Biochemist: The target is a peptidase inhibitor family I36 protein: MFIPRTKIRGAATAAAMAATLIGLGAGTAGAADWPPLQEGGYLYAGSNGSGTVTAVDLDDLGTCHTPSRASLSIQIVSGSRSVVVYSGAGCTGASWASGSLAQSNLPWAALSYRVVPA

The starting antibody Fv, VH then VL, each numbered sequentially: VH: QVQLVQSGAEVKKPGSSVKVSCKASGGSISRTGISWVRQAPGQGLEWMGWIAIGFGKENYAQKFQGRVIITADESSNTAYMELNSLKSEDTAVYYCAKPAEPGPRGEISISPDGLAIWGQGTMVTVSS VL: DIVLTQTPLSLPVSLGDQASISCRSSQSLLDYYGITYFHWYLQKPGQSPKLLIYKVSNRASGVPDRFSGSGSGTDFTLKISRVEAEDLGVYFCSQTTFDPRTTFGAGTKLELK

Modelled complex:
């Protein structure tokens, strides 16, 4: 059963890793199409961890972010933080929560997000 | 379809260690968390800790911190729980358990959802 | 740790009775987006525990609709509308935090009068 709304608390700085890992699958299973899991939160413009990455500052609780590109997938390895994505800009519309340990395609294109405690 | 099969019963002396195995079939341990829960005779359930090998994460109940080591071997699809410095009060049935399988297409989510799949249990008896 | 207190510890019934088991949490359980990670298990004699109800009110696969769960905050209830012989055993409530860290109630034994 897939359950994207998990609450786990942690902090990770994601910025340094995201750009270098896009599209670098190494495995042979379904997860091999994704970038390797690493600490932090990462929103991807494409499916399966592809395309331009938005590194999420997991320490920035509650602030709504509206990136210039919509997101279609996420990886998060945290422990105490979750990302909530929204279908509209400015954290409006439908919402979906990742939990603190997830690798998932989003249910729709997400235009905005915020970080919450997991 | 997913089954967890544990190693057989063990009798141990105080001060020794035990390592219980939990082999999964019909699903990969790389995409899930495995919890360990014990039950002393006539007593309730006690959570010991958890591992999510695909995320490189594990956590232990405070009571067992420093005495329990939970590991997993992806190539054999097996999780392990090792309990050190055994005492008579460690006599219990030890279970491994996991949530239902994650979704398709390489999606992985570790959730504090209910433990849907349990091993058969491993009796560990500690006596002098 | 979050302590779960079950009442009663023993619940004698006749077959066909309605049964109700309560579980109280020492702290309000987090409810993000309508989700509370609170669960019920049944352990029959000589068997491993089986998941009955997950996230307060959702029946696990194969669980009959005579089982229902409810509650929020600190107070949770499992109801069995008509007890059958196969329902006898020990019921445990459980919660899991975001770490995760799991705790169980002490159990309620459902047994024949």
């Amino acid at each position: 059963m897939f359950i994207p709304r998990t609450k786990i608390r942690g902090a990770a700085t994601a910025a340094a890793m995201a750009a270098t890992l896009i599209g670098l699958g190494a495995g042979t299973a379904g997860a091999a199409d994704w970038p390797p899991l690493q600490e932090g939160g990462y929103l991807y413009a494409g499916s399966n961890g592809s395309g331009t990455v938005t590194a999420v500052d997991l320490d920035d609780l509650g602030t709504c972010h509206t990136p210039s590109r919509a997101s279609l997938s996420i990886q998060i390895v945290s422990g105490s933080r979750s990302v909530v994505v929204y279908s509209g800009a400015g954290c409006t519309g439908a919402s979906w929560a990742s939990g603190s340990l997830a690798q998932s395609n989003l249910p729709w294109a997400a235009l905005s997000y915020r970080v919450v405690p997991a | 379809q997913v089954q967890l099969v544990q190693s057989g019963a063990e009798v141990k002396k105080p001060g020794s260690s035990v390592k219980v195995s939990c082999k999964a079939s019909g699903g990969s341990i790389s995409r899930t968390g495995i919890s360990w829960v014990r039950q002393a005779p006539g007593q309730g359930l006690e959570w010991m800790g958890w591992i999510a090998i695909g995320f490189g994460k594990e956590n232990y109940a405070q009571k067992f911190q420093g005495r329990v080591i939970i590991t997993a071997d992806e190539s054999s699809n097996t999780a392990y729980m090792e309990l050190n410095s055994l005492k008579s009060e460690d006599t219990a049935v030890y279970y491994c358990a996991k949530p239902a399988e994650p979704g398709p297409r390489g999606e992985i989510s570790i959730s504090p959802d209910g433990l849907a799949i349990w091993g058969q249990g491993t009796m560990v008896t500690v006596s002098s | 740790d979050i302590v779960l207190t079950q009442t009663p510890l023993s619940l004698p019934v006749s077959l066909g009775d309605q049964a109700s088991i309560s579980c109280r949490s020492s702290q309000s359980l987090l409810d993000y987006y309508g989700i509370t990670y609170f669960h019920w298990y049944l352990q029959k004699p000589g068997q491993s525990p089986k998941l009955l109800i997950y996230k307060v009110s959702n029946r696990a696969s194969g669980v009959p609709d005579r089982f229902s769960g409810s509650g929020s905050g600190t107070d949770f209830t499992l109801k069995i509308s008509r007890v059958e012989a196969e329902d006898l055993g020990v019921y445990f409530c459980s919660q899991t935090t975001f770490d995760p860290r799991t705790t169980f109630g002490a159990g309620t034994k459902l047994e024949l009068k």

Structural biologist: All the structures and binding effects here come from computation rather than measurement.

Biochemist: What is the predicted binding consequence of VH E101V + VL F98N?

Structural biologist: Decline. VH E101, in CDR-H3, has no lasting contact with the target, while VL F98, in CDR-L3, rests against the target's last residue, A118. The mutant has no reliable pose, so I cannot describe its contacts. Trading that nonpolar ring for a small amide may be costly, but either edit could be responsible.

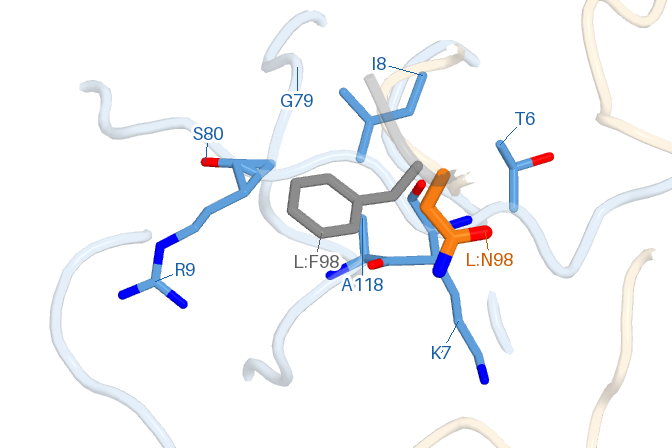
VL F98N laid onto the earlier pose near target R9, G79, S80 and A118, with the old side chain gray, the new one orange and target residues blue. Dashes in these pictures mark polar contacts in a single prediction; some don't hold up in repeat predictions, and the text doesn't count them.

Biochemist: Would VH D113M + VL Y54V + VL F98K disrupt binding?

Structural biologist: Yes, predicted binding is disrupted relative to the starting design. Neither VH D113 in CDR-H3 nor VL Y54 in the framework steadily touches the target. VL F98K puts a charge where the ring meets target A118, plausibly a poor match, but the pose is again too uncertain to assign a cause.

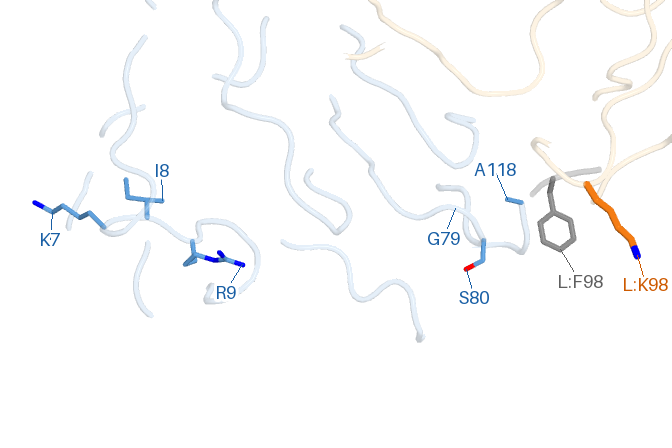
VL F98K with target K7, R9, G79, S80 and A118.

Biochemist: Does VH G106A + VH P112T + VL Y37S tend to improve or spoil binding?

Structural biologist: It seems to do neither in the prediction, so we keep the starting design. The backbone of VH G106, in CDR-H3, hydrogen-bonds to target Q103; in a shifted pose, alanine only grazes target Q103 and S104. VH 112 and VL 37 make no persistent contact before or after. That hydrogen bond may be dispensable, or its loss may be offset.

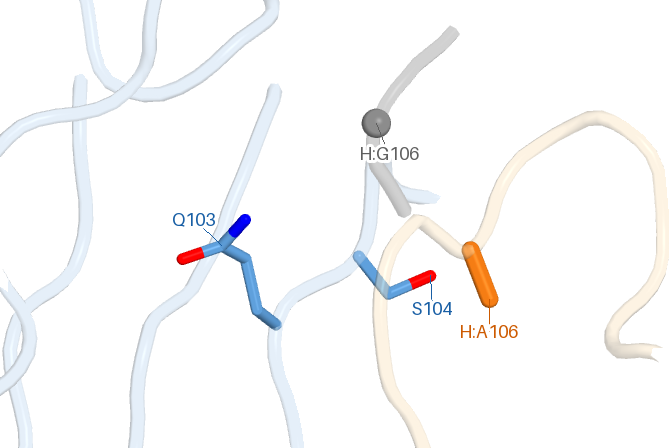
VH G106A beside target Q103 and S104, with the old binder laid onto the new pose.

Biochemist: Is VL F98L deleterious to binding?

Structural biologist: No, it is predicted to be advantageous, and this becomes the best design so far. Phenylalanine reaches only target A118. Leucine nestles against target S82, G99 and A118, and its backbone pairs with that of target S100. The pose shifts, and new hydrogen bonds form from the backbones of VH R105, VL Y33 and VL D99 to target W34, S95 and S100, respectively. I infer that the smaller, still hydrophobic side chain lets CDR-L3 settle closer.

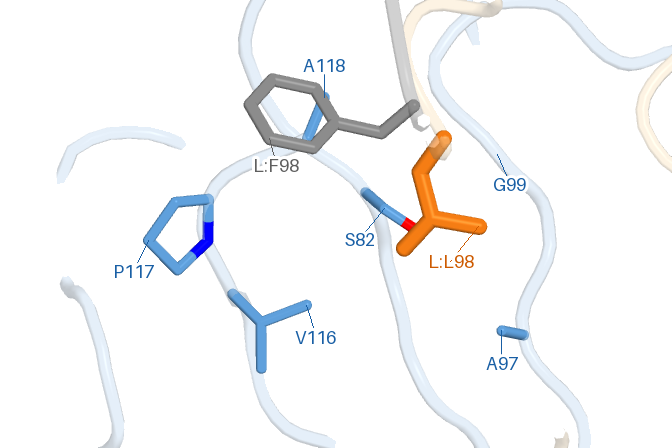
VL F98L among target S82, A97, G99 and A118, with the old binder laid onto the new pose.

Biochemist: Rate VH E107D: helps, hurts, or neutral?

Structural biologist: It hurts predicted binding compared with the best design so far. Both acids at this CDR-H3 position lie against target S104 and hydrogen-bond to it and to the backbone of target N105. Elsewhere, VH I110 gains a backbone pairing with target L101, and VH R105 loses its bond to target W34. The shorter side chain may tug on the loop, but these contacts do not clearly explain the decline.

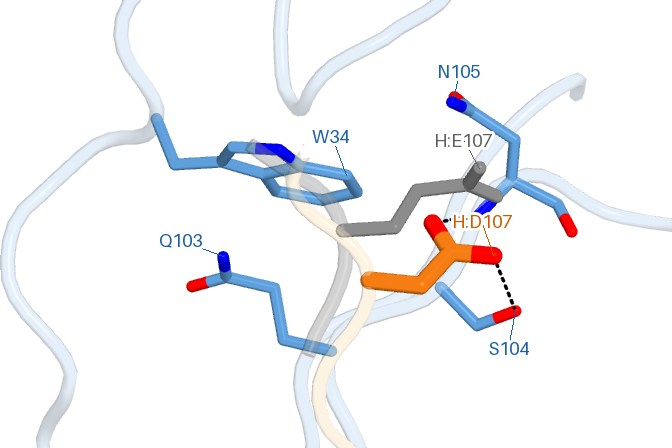
VH E107D with target W34, Q103, S104 and N105.

Biochemist: Tag VL L98K as better, worse or a tie.

Structural biologist: Much worse, as modelled. Leucine's fit against target S82, G99 and A118 gives way to no dependable pose at all. With only one edit, the cause is the lysine, probably because a snug patch of small, uncharged side chains poorly accommodates a long, charged one.

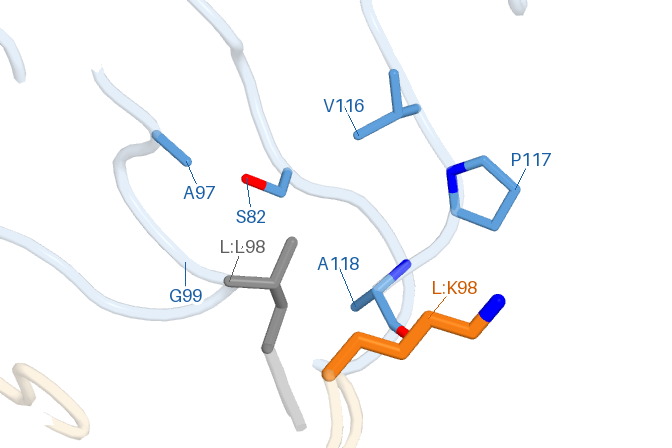
VL L98K laid onto the earlier pose among target S82, A97, G99 and A118.

Biochemist: How would you sum up the effect of VH G106K + VH E107D + VL L98S?

Structural biologist: A steep predicted decline. VH K106 lacks glycine's backbone bond to target Q103, while VH D107 preserves glutamate's contacts. VL S98 touches target A118 and hydrogen-bonds to its backbone, but gives up target S82, G99 and S100. The pose moves, and the bonds to target W34, S95 and S100 that arrived with leucine disappear, despite gains at target L101 and P117. Serine may be too small to seat the loop, though the other edits could contribute.

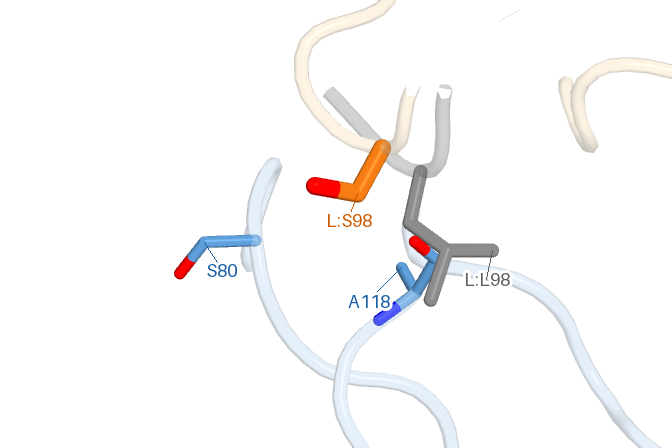
VL L98S near target S80 and A118, with the old binder laid onto the new pose.

Biochemist: Would binding suffer with VH F55W + VH I110L + VL D99H?

Structural biologist: Yes, severely, according to the prediction. VH F55, in CDR-H2, fits against a hydrophobic cluster of target L37, V77, L101 and A102; tryptophan loses L37. VH L110 stays against target L101 and adds a backbone pairing with it. VL H99 keeps the bond to target S100 and also touches target G79 and A118, while VL Y32 picks up target P117. The larger rings may fit poorly, but the contacts alone do not account for so large a drop.

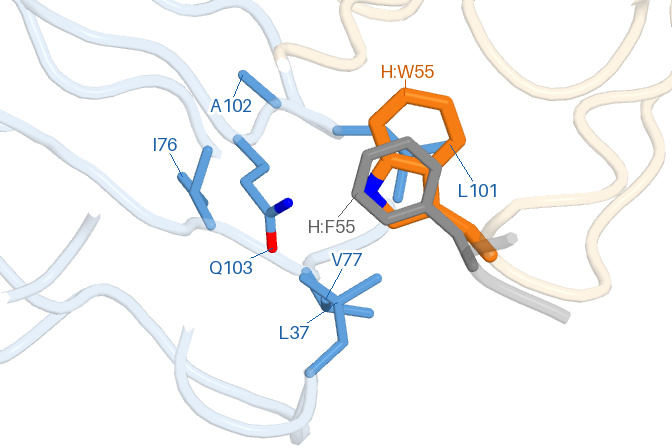
VH F55W with target L37, V77, L101 and A102.

Biochemist: Is VH G54L + VL Y33L likely to improve binding or spoil it?

Structural biologist: It is expected to spoil it badly. VH 54, in CDR-H2, merely brushes target L37 either way. VL Y33, in CDR-L1, covers target V84 and V116 and bonds through its backbone to target S95; leucine retains only V84. VL L98 and D99 also lose their bonds to target S100, and L98 leaves target G99, although VH I110 gains its backbone pairing with target L101. The broad ring may brace both VL loops, but replacing the flexible VH glycine could matter too.

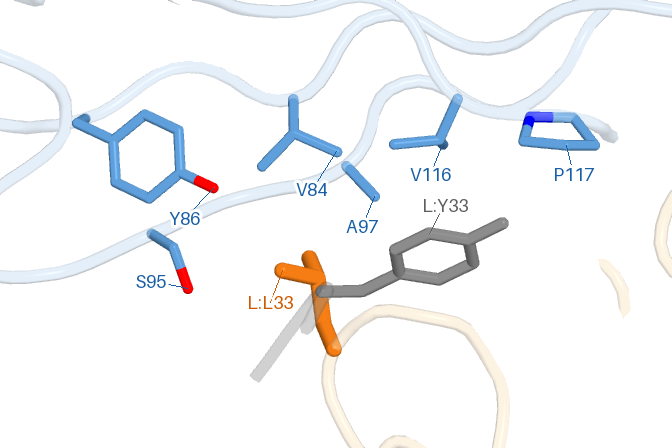
VL Y33L with target V84, Y86, S95 and V116.

Biochemist: Is VH I53P + VH P104D + VH I110L harmful to binding?

Structural biologist: No, the prediction favors it, and all three edits join VL F98L in the best design so far. VH 53 stays out of steady contact, and leucine at VH 110 leans on target L101 as isoleucine does. In CDR-H3, VH D104 hydrogen-bonds to target N105, which proline's side chain cannot do. That is a plausible source of the gain, though no mutant isolates it. The bond from VH R105 to target W34 is lost, so it seems inessential.

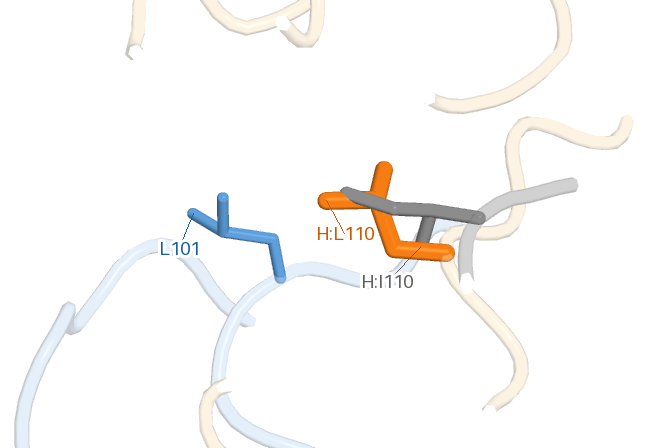
VH I110L beside target L101.

Biochemist: Does VL D99Y help, hurt, or leave things unchanged?

Structural biologist: It hurts predicted binding greatly. Aspartate at this CDR-L3 position bonds through its backbone to target S100; with tyrosine, no trustworthy pose emerges. Tyrosine has the same backbone groups, so I suspect its bulk is the trouble, right beside VL L98.

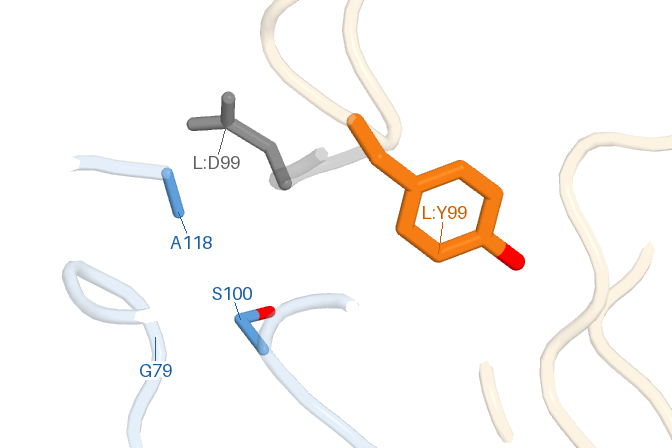
VL D99Y laid onto the earlier pose near target G79, S100 and A118.

Biochemist: Better, worse or a tie for VH K57V + VH E107T?

Structural biologist: Far worse, computationally. VH K57, in CDR-H2, forms a salt bridge with target E39 and lies along target L101. Valine cannot pair with the acid and hardly reaches the leucine. VH T107 still touches target S104 but loses the hydrogen bonds to it and to target N105, and the pose shifts. Both edits remove polar anchors, and I cannot apportion the damage.

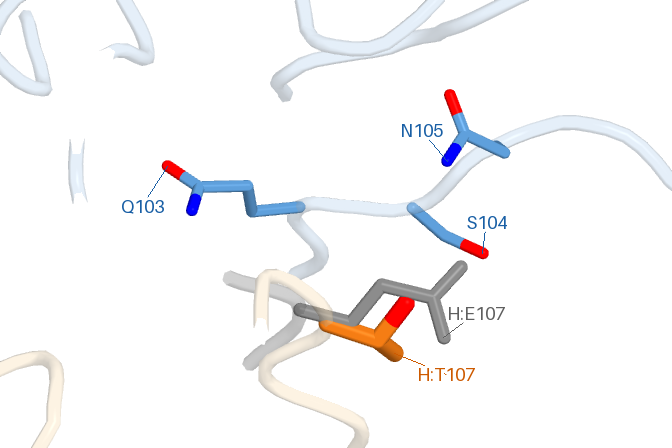
VH E107T with target Q103, S104 and N105.

Biochemist: Briefly, what is the binding consequence of VL L98V?

Structural biologist: A large predicted decline. In the best design so far, leucine contacts target S82, A97, G99 and A118 and pairs with the backbone of target S100. Valine yields no credible pose. Hydrophobicity alone is apparently insufficient: valine is shorter and branches next to the backbone, so it may fail to fill the site or may distort the loop.

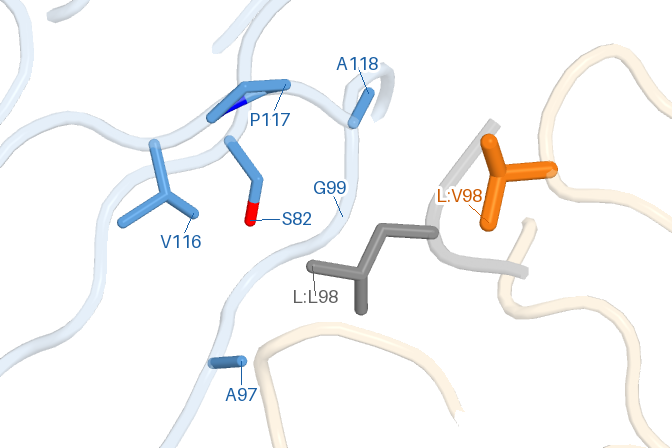
VL L98V among target S82, A97, G99 and A118.

Biochemist: Would VH E107D + VL D99N disrupt binding?

Structural biologist: No, it enhances predicted binding, and both edits are kept. VH D107 preserves the contacts with target S104 and N105. VL N99 keeps its backbone bond to target S100 and adds a hydrogen bond to the backbone of target G79, perhaps because an amide can donate one where aspartate cannot. Since VH E107D alone is unfavorable in an earlier background, I suspect the asparagine drives the gain, but it is never tried alone.

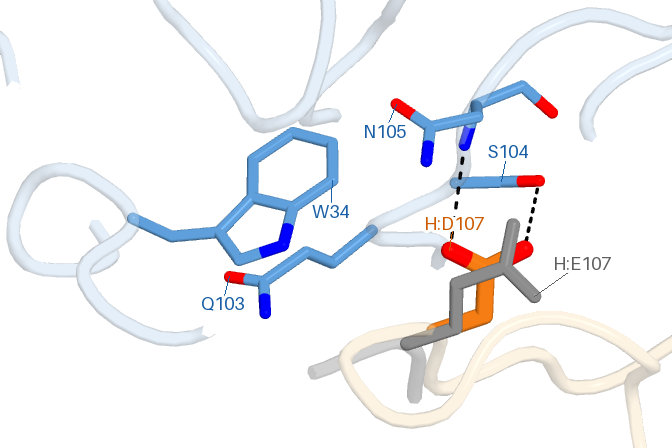
VH E107D with target Q103, S104 and N105.

Biochemist: Does VH F55W + VL Y37P + VL N99D tend to improve or spoil binding?

Structural biologist: It spoils it considerably in the model. VH W55 again misses target L37. VL P37, in CDR-L1, loses tyrosine's faint touch on target A97. VL D99 keeps the bond to target S100 and touches A118, but forfeits the bond to target G79. The backbones of VL Y33 and G34 gain bonds to target Y86 and S95, while VL Y33 leaves target V84 and VL L98 leaves target G99. Any of the edits could contribute.

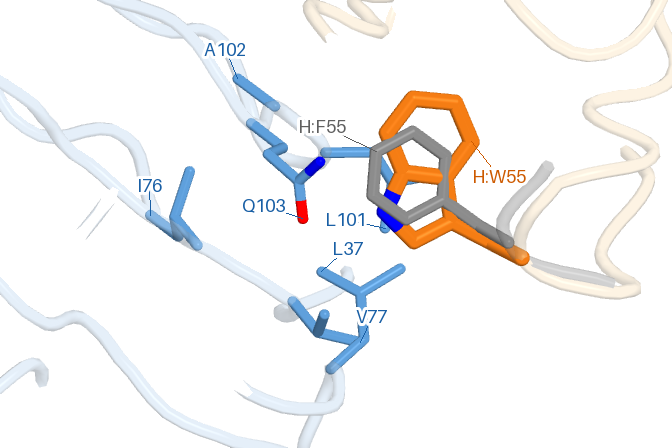
VH F55W with target L37, V77, L101 and A102.

Biochemist: Which design comes out best overall?

Structural biologist: The one carrying VH I53P + P104D + E107D + I110L and VL F98L + D99N. Its predicted binding is far better than the starting design's, and its modelled interface is confident.

Its sequence is: VH: QVQLVQSGAEVKKPGSSVKVSCKASGGSISRTGISWVRQAPGQGLEWMGWIAPGFGKENYAQKFQGRVIITADESSNTAYMELNSLKSEDTAVYYCAKPAEPGDRGDISLSPDGLAIWGQGTMVTVSS VL: DIVLTQTPLSLPVSLGDQASISCRSSQSLLDYYGITYFHWYLQKPGQSPKLLIYKVSNRASGVPDRFSGSGSGTDFTLKISRVEAEDLGVYFCSQTTLNPRTTFGAGTKLELK

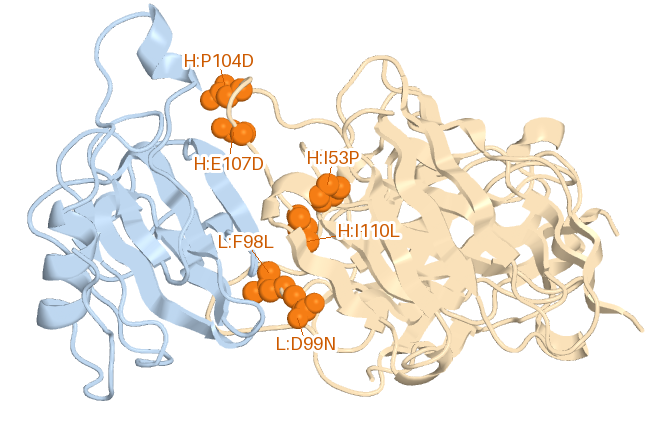
The final complex, with the target pale blue, the binder pale orange and side chains that differ from the start as orange spheres.

Biochemist: What does this target want from a binder?

Structural biologist: The predictions favor backbone pairing along target S100 to Q103, supplied by VL L98, VL N99, VH L110 and VH I108, with hydrophobic cover on target L101 from VH W50, F55 and L110. The clearest preference is leucine at VL 98, against target S82, A97, G99 and A118. Beside it, a compact amide at VL 99 suits the backbone of target G79.

Mutants with several edits suggest, less firmly, keeping phenylalanine at VH 55 for the hydrophobic cluster, tyrosine at VL 33 over target V84 and V116, lysine at VH 57 for target E39, and acids at VH 104 and 107 for target N105 and S104.

The predictions argue against lysine or valine at VL 98 and tyrosine at VL 99, and more tentatively against serine at VL 98, tryptophan at VH 55, and stripping the polar anchors at VH 57 and 107.